# A nanobody on the helices of an XRE family regulator

The surface covered by this nanobody belonged to an XRE family transcriptional regulator from Gammaproteobacteria. It took in several helices and a short connecting loop, where small and hydrophobic side chains lay among lysines and an arginine. Every structure we will look at was computed, and every gain, loss or tie is an estimate, not a measurement.

The target sequence: MHPADIKAALEKANSNQLEIARLCKVSDSCVNHIIYGRSTSRRIADVIAAKTGLPLSQLWPGRYEKTPRQAA

The starting nanobody, a VHH numbered sequentially along its chain: QVQLVETGGGLVQAGGSLRLSCAASGNISSMQTVGWYRQAPGKQRELVAAINSGGSTNYADSVQGRFTISRDNAKNAVYLQMNSLTPEDTAVYFCNAKALKISRRVTVESYWGQGTQVTVSS

In silico complex, binder last:
């Protein structure tokens, strides 16, 4: 998914990158790197997925598939 | 501590419709996202439809325009209207709710129903 579309999905969920950073207690740039796929964090990615209602495989194809796929 | 129970599954002919219901024991209005997933035999579980706390809906491309998700916070329920069904829609359908668990470290809690079988015959 394009990073701009991920940001738009957050806005449609009445959220944004700043809120994700605040909830996860990380910097804005950390969340930005996760959105752009320049770094990974399953914890932060899961929060974005929960906020948007989109699966990790759609948000970031191929990024999080090596972890156990337990009902998520 | 949310329990989810799906109803409304069954056997239907291609071109037909079904309405799935998901009754929640907990407060569904506090969930970040509620939705429906499905799993066909030998395939991975996939998102079908979701509705987030902002009221925005997301649909799998394969169901866009045919399926409609809704939620009724007063009845503590989530619905999936499925129209123009095809054999490729045959799967077990699961209700899902996602909440944030806020502690020292924020995590996502996922709640799943037991699933309801939908079978679409040709």
């Amino acid at each position: 998914m394009h990073p701009a579309d991920i940001k738009a999905a957050l806005e449609k969920a009445n959220s944004n990158q700043l809120e994700i950073a605040r909830l996860c207690k990380v910097s804005d740039s950390c969340v930005n790197h996760i959105i752009y796929g320049r770094s990974t964090s399953r914890r932060i990615a899961d929060v974005i997925a929960a906020k948007t209602g989109l699966p990790l495989s759609q948000l970031w194809p191929g990024r999080y598939e090596k972890t156990p796929r337990q009902a998520a | 501590q949310v329990q989810l129970v799906e109803t409304g599954g069954g056997l239907v002919q291609a071109g037909g419709s079904l309405r799935l219901s998901c009754a929640a024991s907990g407060n569904i209005s506090s969930m970040q996202t509620v939705g429906w997933y499905r799993q066909a035999p030998g395939k991975q579980r996939e998102l079908v439809a979701a509705i987030n706390s902002g009221g925005s809906t997301n649909y799998a491309d394969s169901v866009q325009g045919r399926f409609t998700i809704s939620r009724d916070n007063a009845k503590n329920a989530v619905y999936l209207q499925m129209n123009s069904l095809t054999p490729e829609d045959t799967a077990v359908y699961f209700c899902n709710a996602k909440a944030l668990k806020i502690s020292r470290r924020v995590t996502v809690e996922s709640y799943w129903g037991q699933g309801t079988q939908v079978t679409v015959s040709s």

At the start, the binder's CDR1 met target A50, K51 and G53. CDR2 reached target K12, A13 and the stretch from T52 to L54, while CDR3 covered target L23, R43, D46, V47 and A50. Both chains had an A50, so keep an eye on which is which. Replacements always refer to the binder.

## 1. G54Q

With G54Q, predicted binding came out weaker than for the starting design. This CDR2 glycine had only grazed target K12, A13 and N14. Glutamine lay against N14 and hydrogen-bonded to it, but binder T33 lost its bond to the target G53 backbone, and binder N52 left target A13. The new contact apparently cost more than it returned.

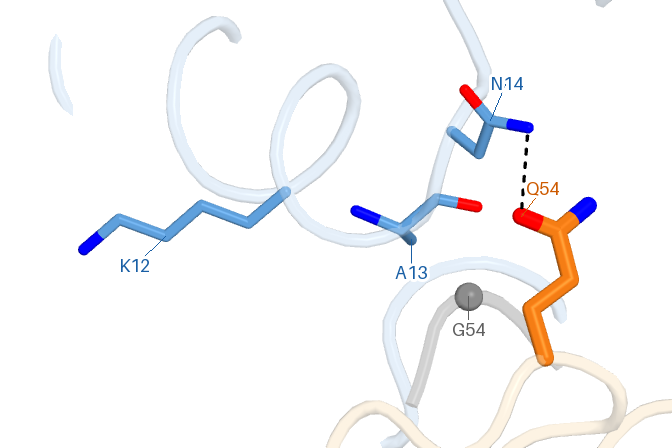
G54Q near target K12, A13 and N14, with the old side chain in gray, the new one in orange and the target's residues in blue. Each close-up shows one of several predicted models, with close polar atoms joined by dashes; some don't hold up in repeat predictions, and the text doesn't count them.

## 2. N52S

With N52S, the binder was expected to bind less tightly. The asparagine, also in CDR2, had rested against target A13, whereas serine merely brushed target K51. It was probably too small to fill the space.

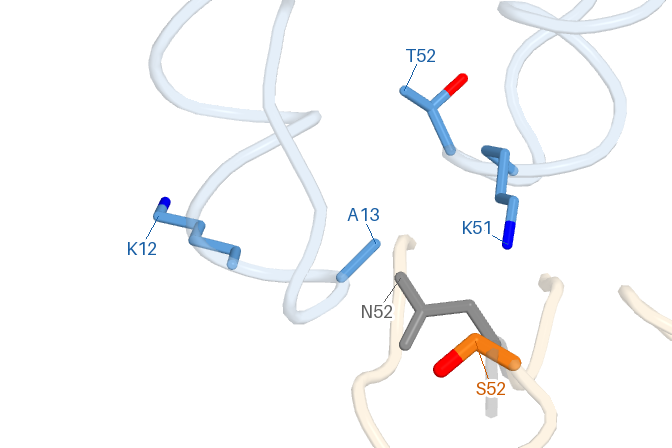
N52S beside target K12, A13, K51 and T52.

## 3. R105Y

Following R105Y, the binder was predicted to hold the target about as strongly as before. This CDR3 arginine had leaned on target R43, putting like charges together. Tyrosine removed the repulsion but hardly reached R43, while binder V106 picked up target C24 and V47. Gains and losses may have cancelled, and we kept the starting design.

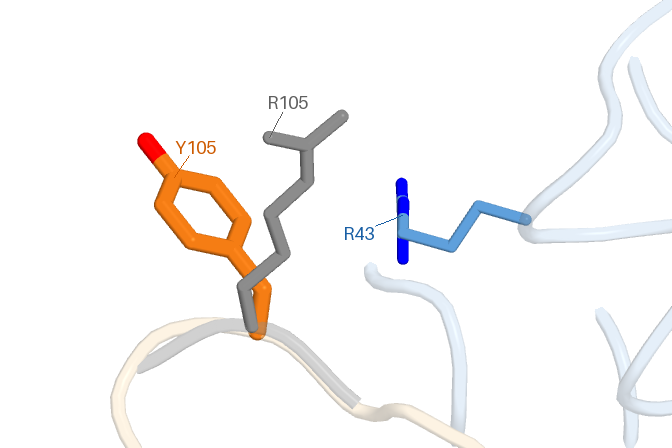
R105Y beside target R43.

## 4. T33F

With T33F, computed binding came out far weaker. The CDR1 threonine had sat against target G53 and hydrogen-bonded to the backbone of target A50 and G53. The mutant could not be placed reliably, so we had no new contacts to read. A large ring without a hydroxyl was plausibly a poor fit so close to the target's main chain.

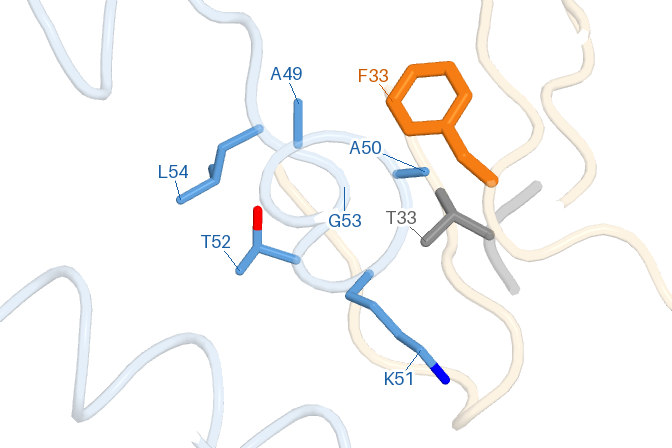
T33F with the target stretch from A49 to L54.

## 5. N52G

With N52G, we had a prediction of looser binding. Glycine gave up the contact with target A13 and made no lasting one of its own. Binder T33 and S56 also lost their bonds to the backbone of target G53 and K12, respectively, although binder V106 gained target C24. This suggested that a side chain at 52 helped seat its neighbours.

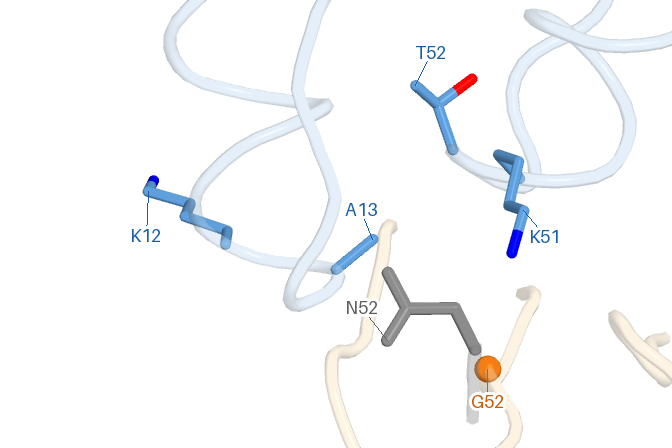
N52G beside target K12, A13, K51 and T52.

## 6. N52D

Following N52D, the modelled binder bound much more weakly. Where asparagine had rested on target A13, aspartate only skimmed K12, A13 and K51. Binder T33 lost its bond to target G53, and new CDR3 contacts with target C24 and K25 did not compensate. Aspartate is nearly the shape of asparagine, so charge was the likely problem: a partly buried carboxylate is costly, even with lysines nearby.

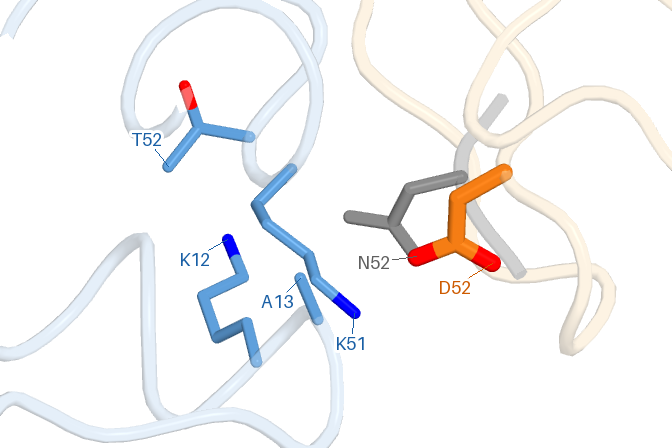
N52D beside target K12, A13, K51 and T52.

## 7. Q32F

With Q32F, predicted binding fell below that of the starting design, still the best design so far. This CDR1 glutamine had touched target A50 and K51 and hydrogen-bonded to K51. Phenylalanine still lay against K51, but lost A50 and the bond. The polar tip of glutamine seemed worth more here than a ring.

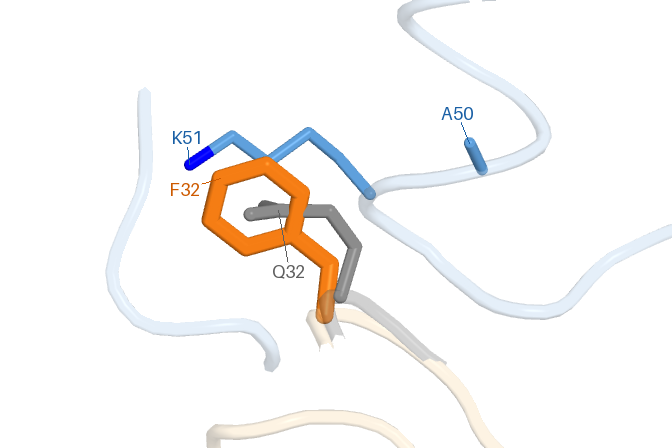
Q32F beside target A50 and K51.

## 8. S110N

With S110N, the binder was expected to bind more tightly. Neither serine nor asparagine at this CDR3 position kept steady contact with the target, but binder T107 now reached target R43. An indirect effect on the loop's shape was possible, though the contacts did not establish it. This mutant became the best design so far.

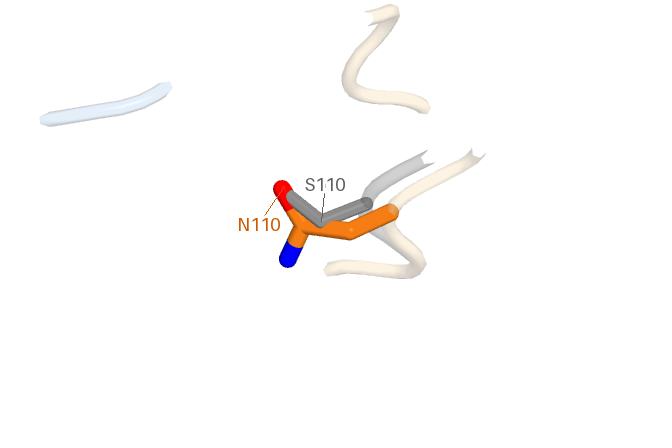
S110N, with no target residue close enough to be drawn.

## 9. G54K

Following G54K, the binder was predicted to bind more weakly than the S110N design. In place of glycine's glancing contacts, lysine lay along target N14 and bonded to its backbone. Binder N52 and N58 gained bonds to the target backbone too. Yet, much as with glutamine, binder T33 lost target G53, and binder N52 no longer nestled against target A13. A long side chain at 54 appeared to unsettle that close fit.

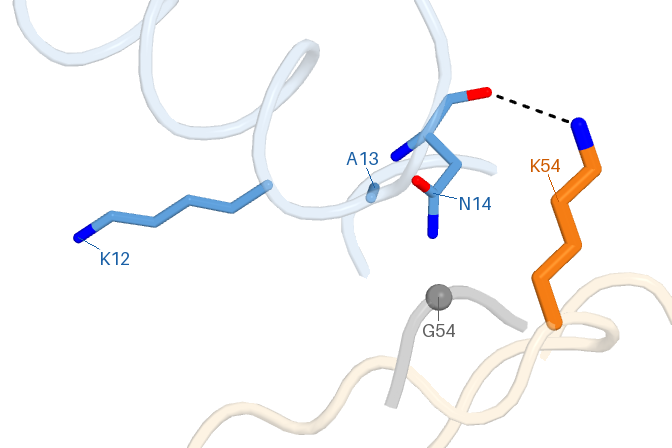
G54K near target K12, A13 and N14.

## 10. T33S and N52T

With T33S and N52T together, computed binding came out stronger than for the best design so far. Serine 33 kept the bond to the target A50 backbone but let go of target G53. Binder N52 had by then been touching target A13 and T52, with a bond to the latter's backbone. Threonine kept the packing without that bond, and binder N58 bonded to that backbone instead.

Compact side chains may have shared this space better, but neither replacement was tried alone, so we could not divide the credit. Both were carried forward.

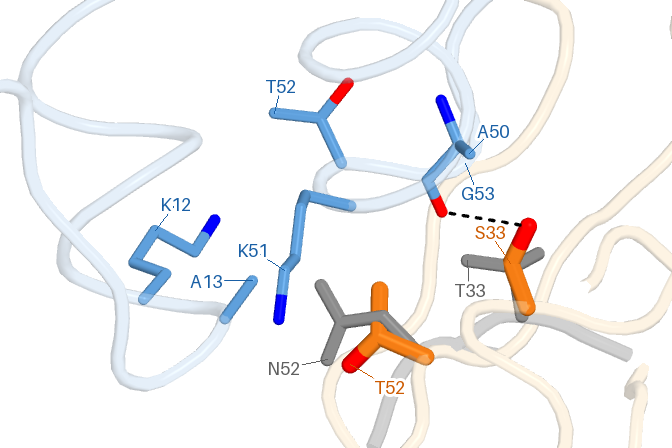
T33S and N52T with target K12, A13 and the stretch from A50 to G53.

## 11. M31I

With M31I, the expectation was tighter binding. Neither side chain at this CDR1 position held on to the target, and binder L100 actually lost its contact with target V47. The contacts did not explain the gain. I31 joined S33, T52 and N110 in the best design so far.

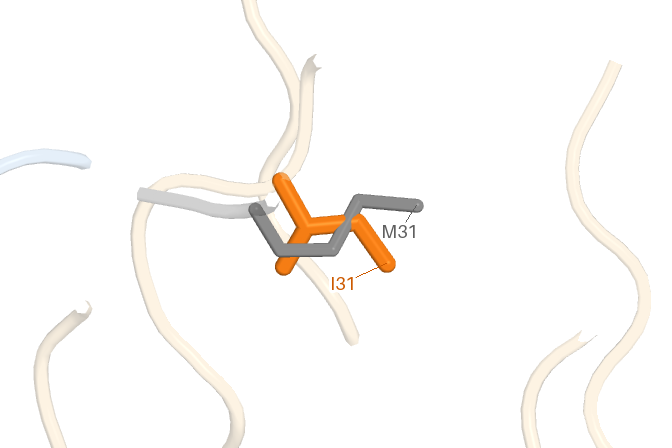
M31I, with no target residue near enough to be shown.

## 12. Q32Y

Following Q32Y, the modelled binder held the target far more weakly. Tyrosine still touched target A50, but glutamine's hydrogen bond to target K51 was gone, and the binder sat in a different pose. As with phenylalanine, the ring was apparently no substitute for a flexible amide, even with a hydroxyl added.

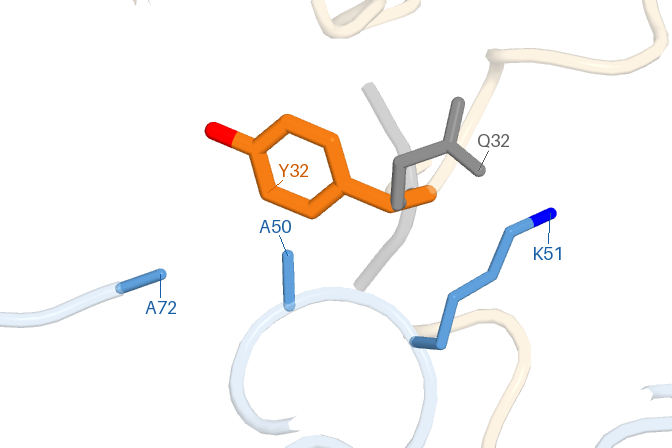
Q32Y with target A50, K51 and A72.

## 13. A50G and T52I

With A50G and T52I, predicted binding came out much weaker than for the best design so far. Binder A50 had rested its methyl group on target G53, and glycine lost that contact. Isoleucine touched target A13 and T52, just as threonine had. The missing methyl, the added bulk or the lost hydroxyl could each have mattered, and this mutant could not separate them.

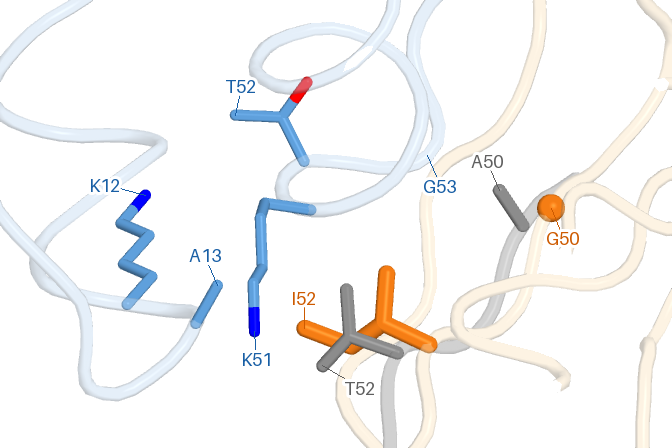
A50G and T52I with target K12, A13, K51, T52 and G53.

## 14. K98H

With K98H, the binder was expected to bind less tightly. This CDR3 lysine had lain against target A50 and bonded to the backbone of A72, the target's last residue. Histidine kept only A50, probably for lack of reach. Further along the loop, binder V106 and T107 lost their hold on target R43, although V106 gained target C24.

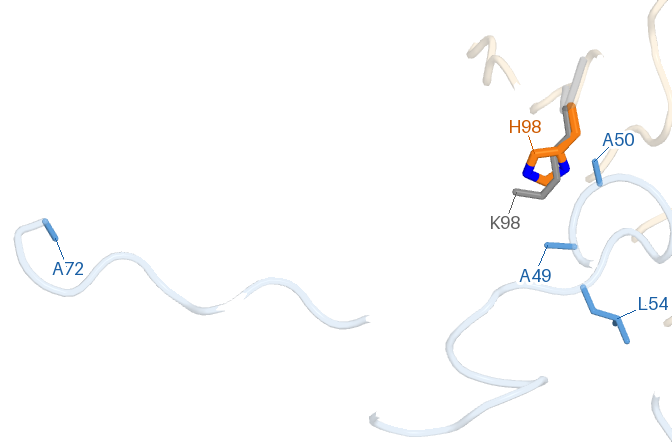
K98H with target A49, A50, L54 and A72.

## 15. T52F

Following T52F, the binder was predicted to bind far more weakly. Threonine had fitted against target A13 and T52, but with phenylalanine no dependable arrangement of the complex emerged. The ring was most likely too large for the gap.

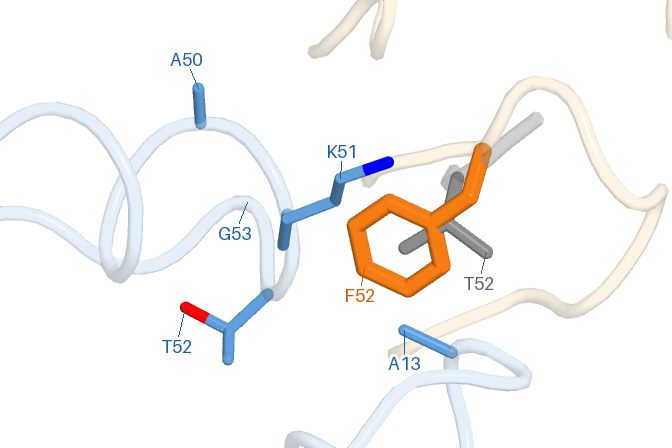
T52F with target A13 and the stretch from A50 to G53.

## 16. S33F

With S33F, computed binding came out far below that of the best design so far. The ring touched target A50 and G53, but serine's bond to the target backbone was lost. Meanwhile, binder A50 came away from target G53, and binder T52 from target A13 and T52. Phenylalanine seemed to prop CDR2 off the surface, consistent with the outcome of T33F.

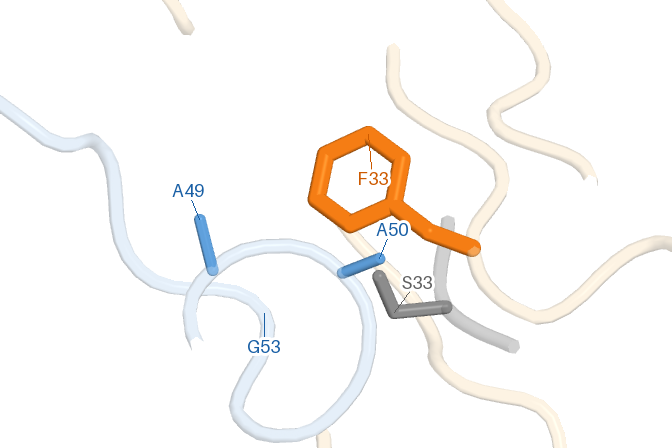
S33F beside target A49, A50 and G53.

## 17. T52R

With T52R, the binder was expected to bind much less tightly. Threonine's fit against target A13 and T52 gave way to a complex too uncertain to interpret. A long, positive side chain was presumably hard to accommodate in a tight spot near target lysines.

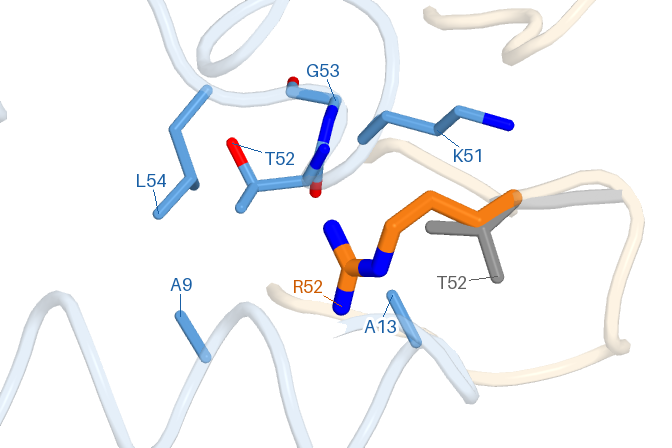
T52R laid onto the earlier design's pose, with target A9, A13 and the stretch from K51 to L54.

## What this target wanted from a binder

The best design overall came from mutant 11 and carried M31I, T33S, N52T and S110N. Its predicted binding was far stronger than at the start, and its interface was modelled with confidence.

The final sequence: QVQLVETGGGLVQAGGSLRLSCAASGNISSIQSVGWYRQAPGKQRELVAAITSGGSTNYADSVQGRFTISRDNAKNAVYLQMNSLTPEDTAVYFCNAKALKISRRVTVENYWGQGTQVTVSS

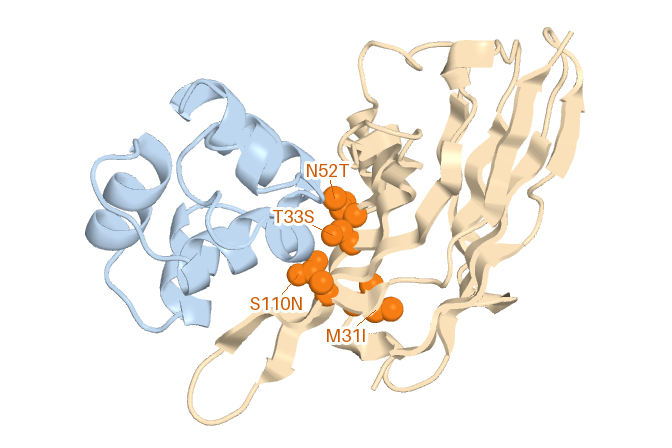
The whole final complex, with the target in pale blue, the binder in pale orange and the side chains that differ from the start as orange spheres.

The predictions favored a close fit of small side chains around target A13 and the stretch from A50 to G53. That meant a small hydroxyl-bearing residue at binder 33 and a compact, neutral one at 52, best as the serine and threonine pair, with alanine retained at 50 and glycine at 54. Around that centre, they favored flexible polar side chains: binder Q32 for target K51, and binder K98 for the backbone of target A72.

Other binder positions supported the modelled interface but were never varied. S56 met target K12, N58 met L54 and L47 met P55, while V108 covered target D46, V47 and A50. Binder V106 and T107 held target R43, and framework Y37 and W112 touched target A72. Binder 105 accepted arginine or tyrosine, and I31 and N110 were favored without steady target contact.

The things to avoid, by these predictions, were aromatic rings at binder 32 and 33, histidine at 98, long side chains at 54, and anything tiny, bulky or charged at 52. An extra hydrogen bond at the edge did not pay when it came with a disturbed fit at the centre.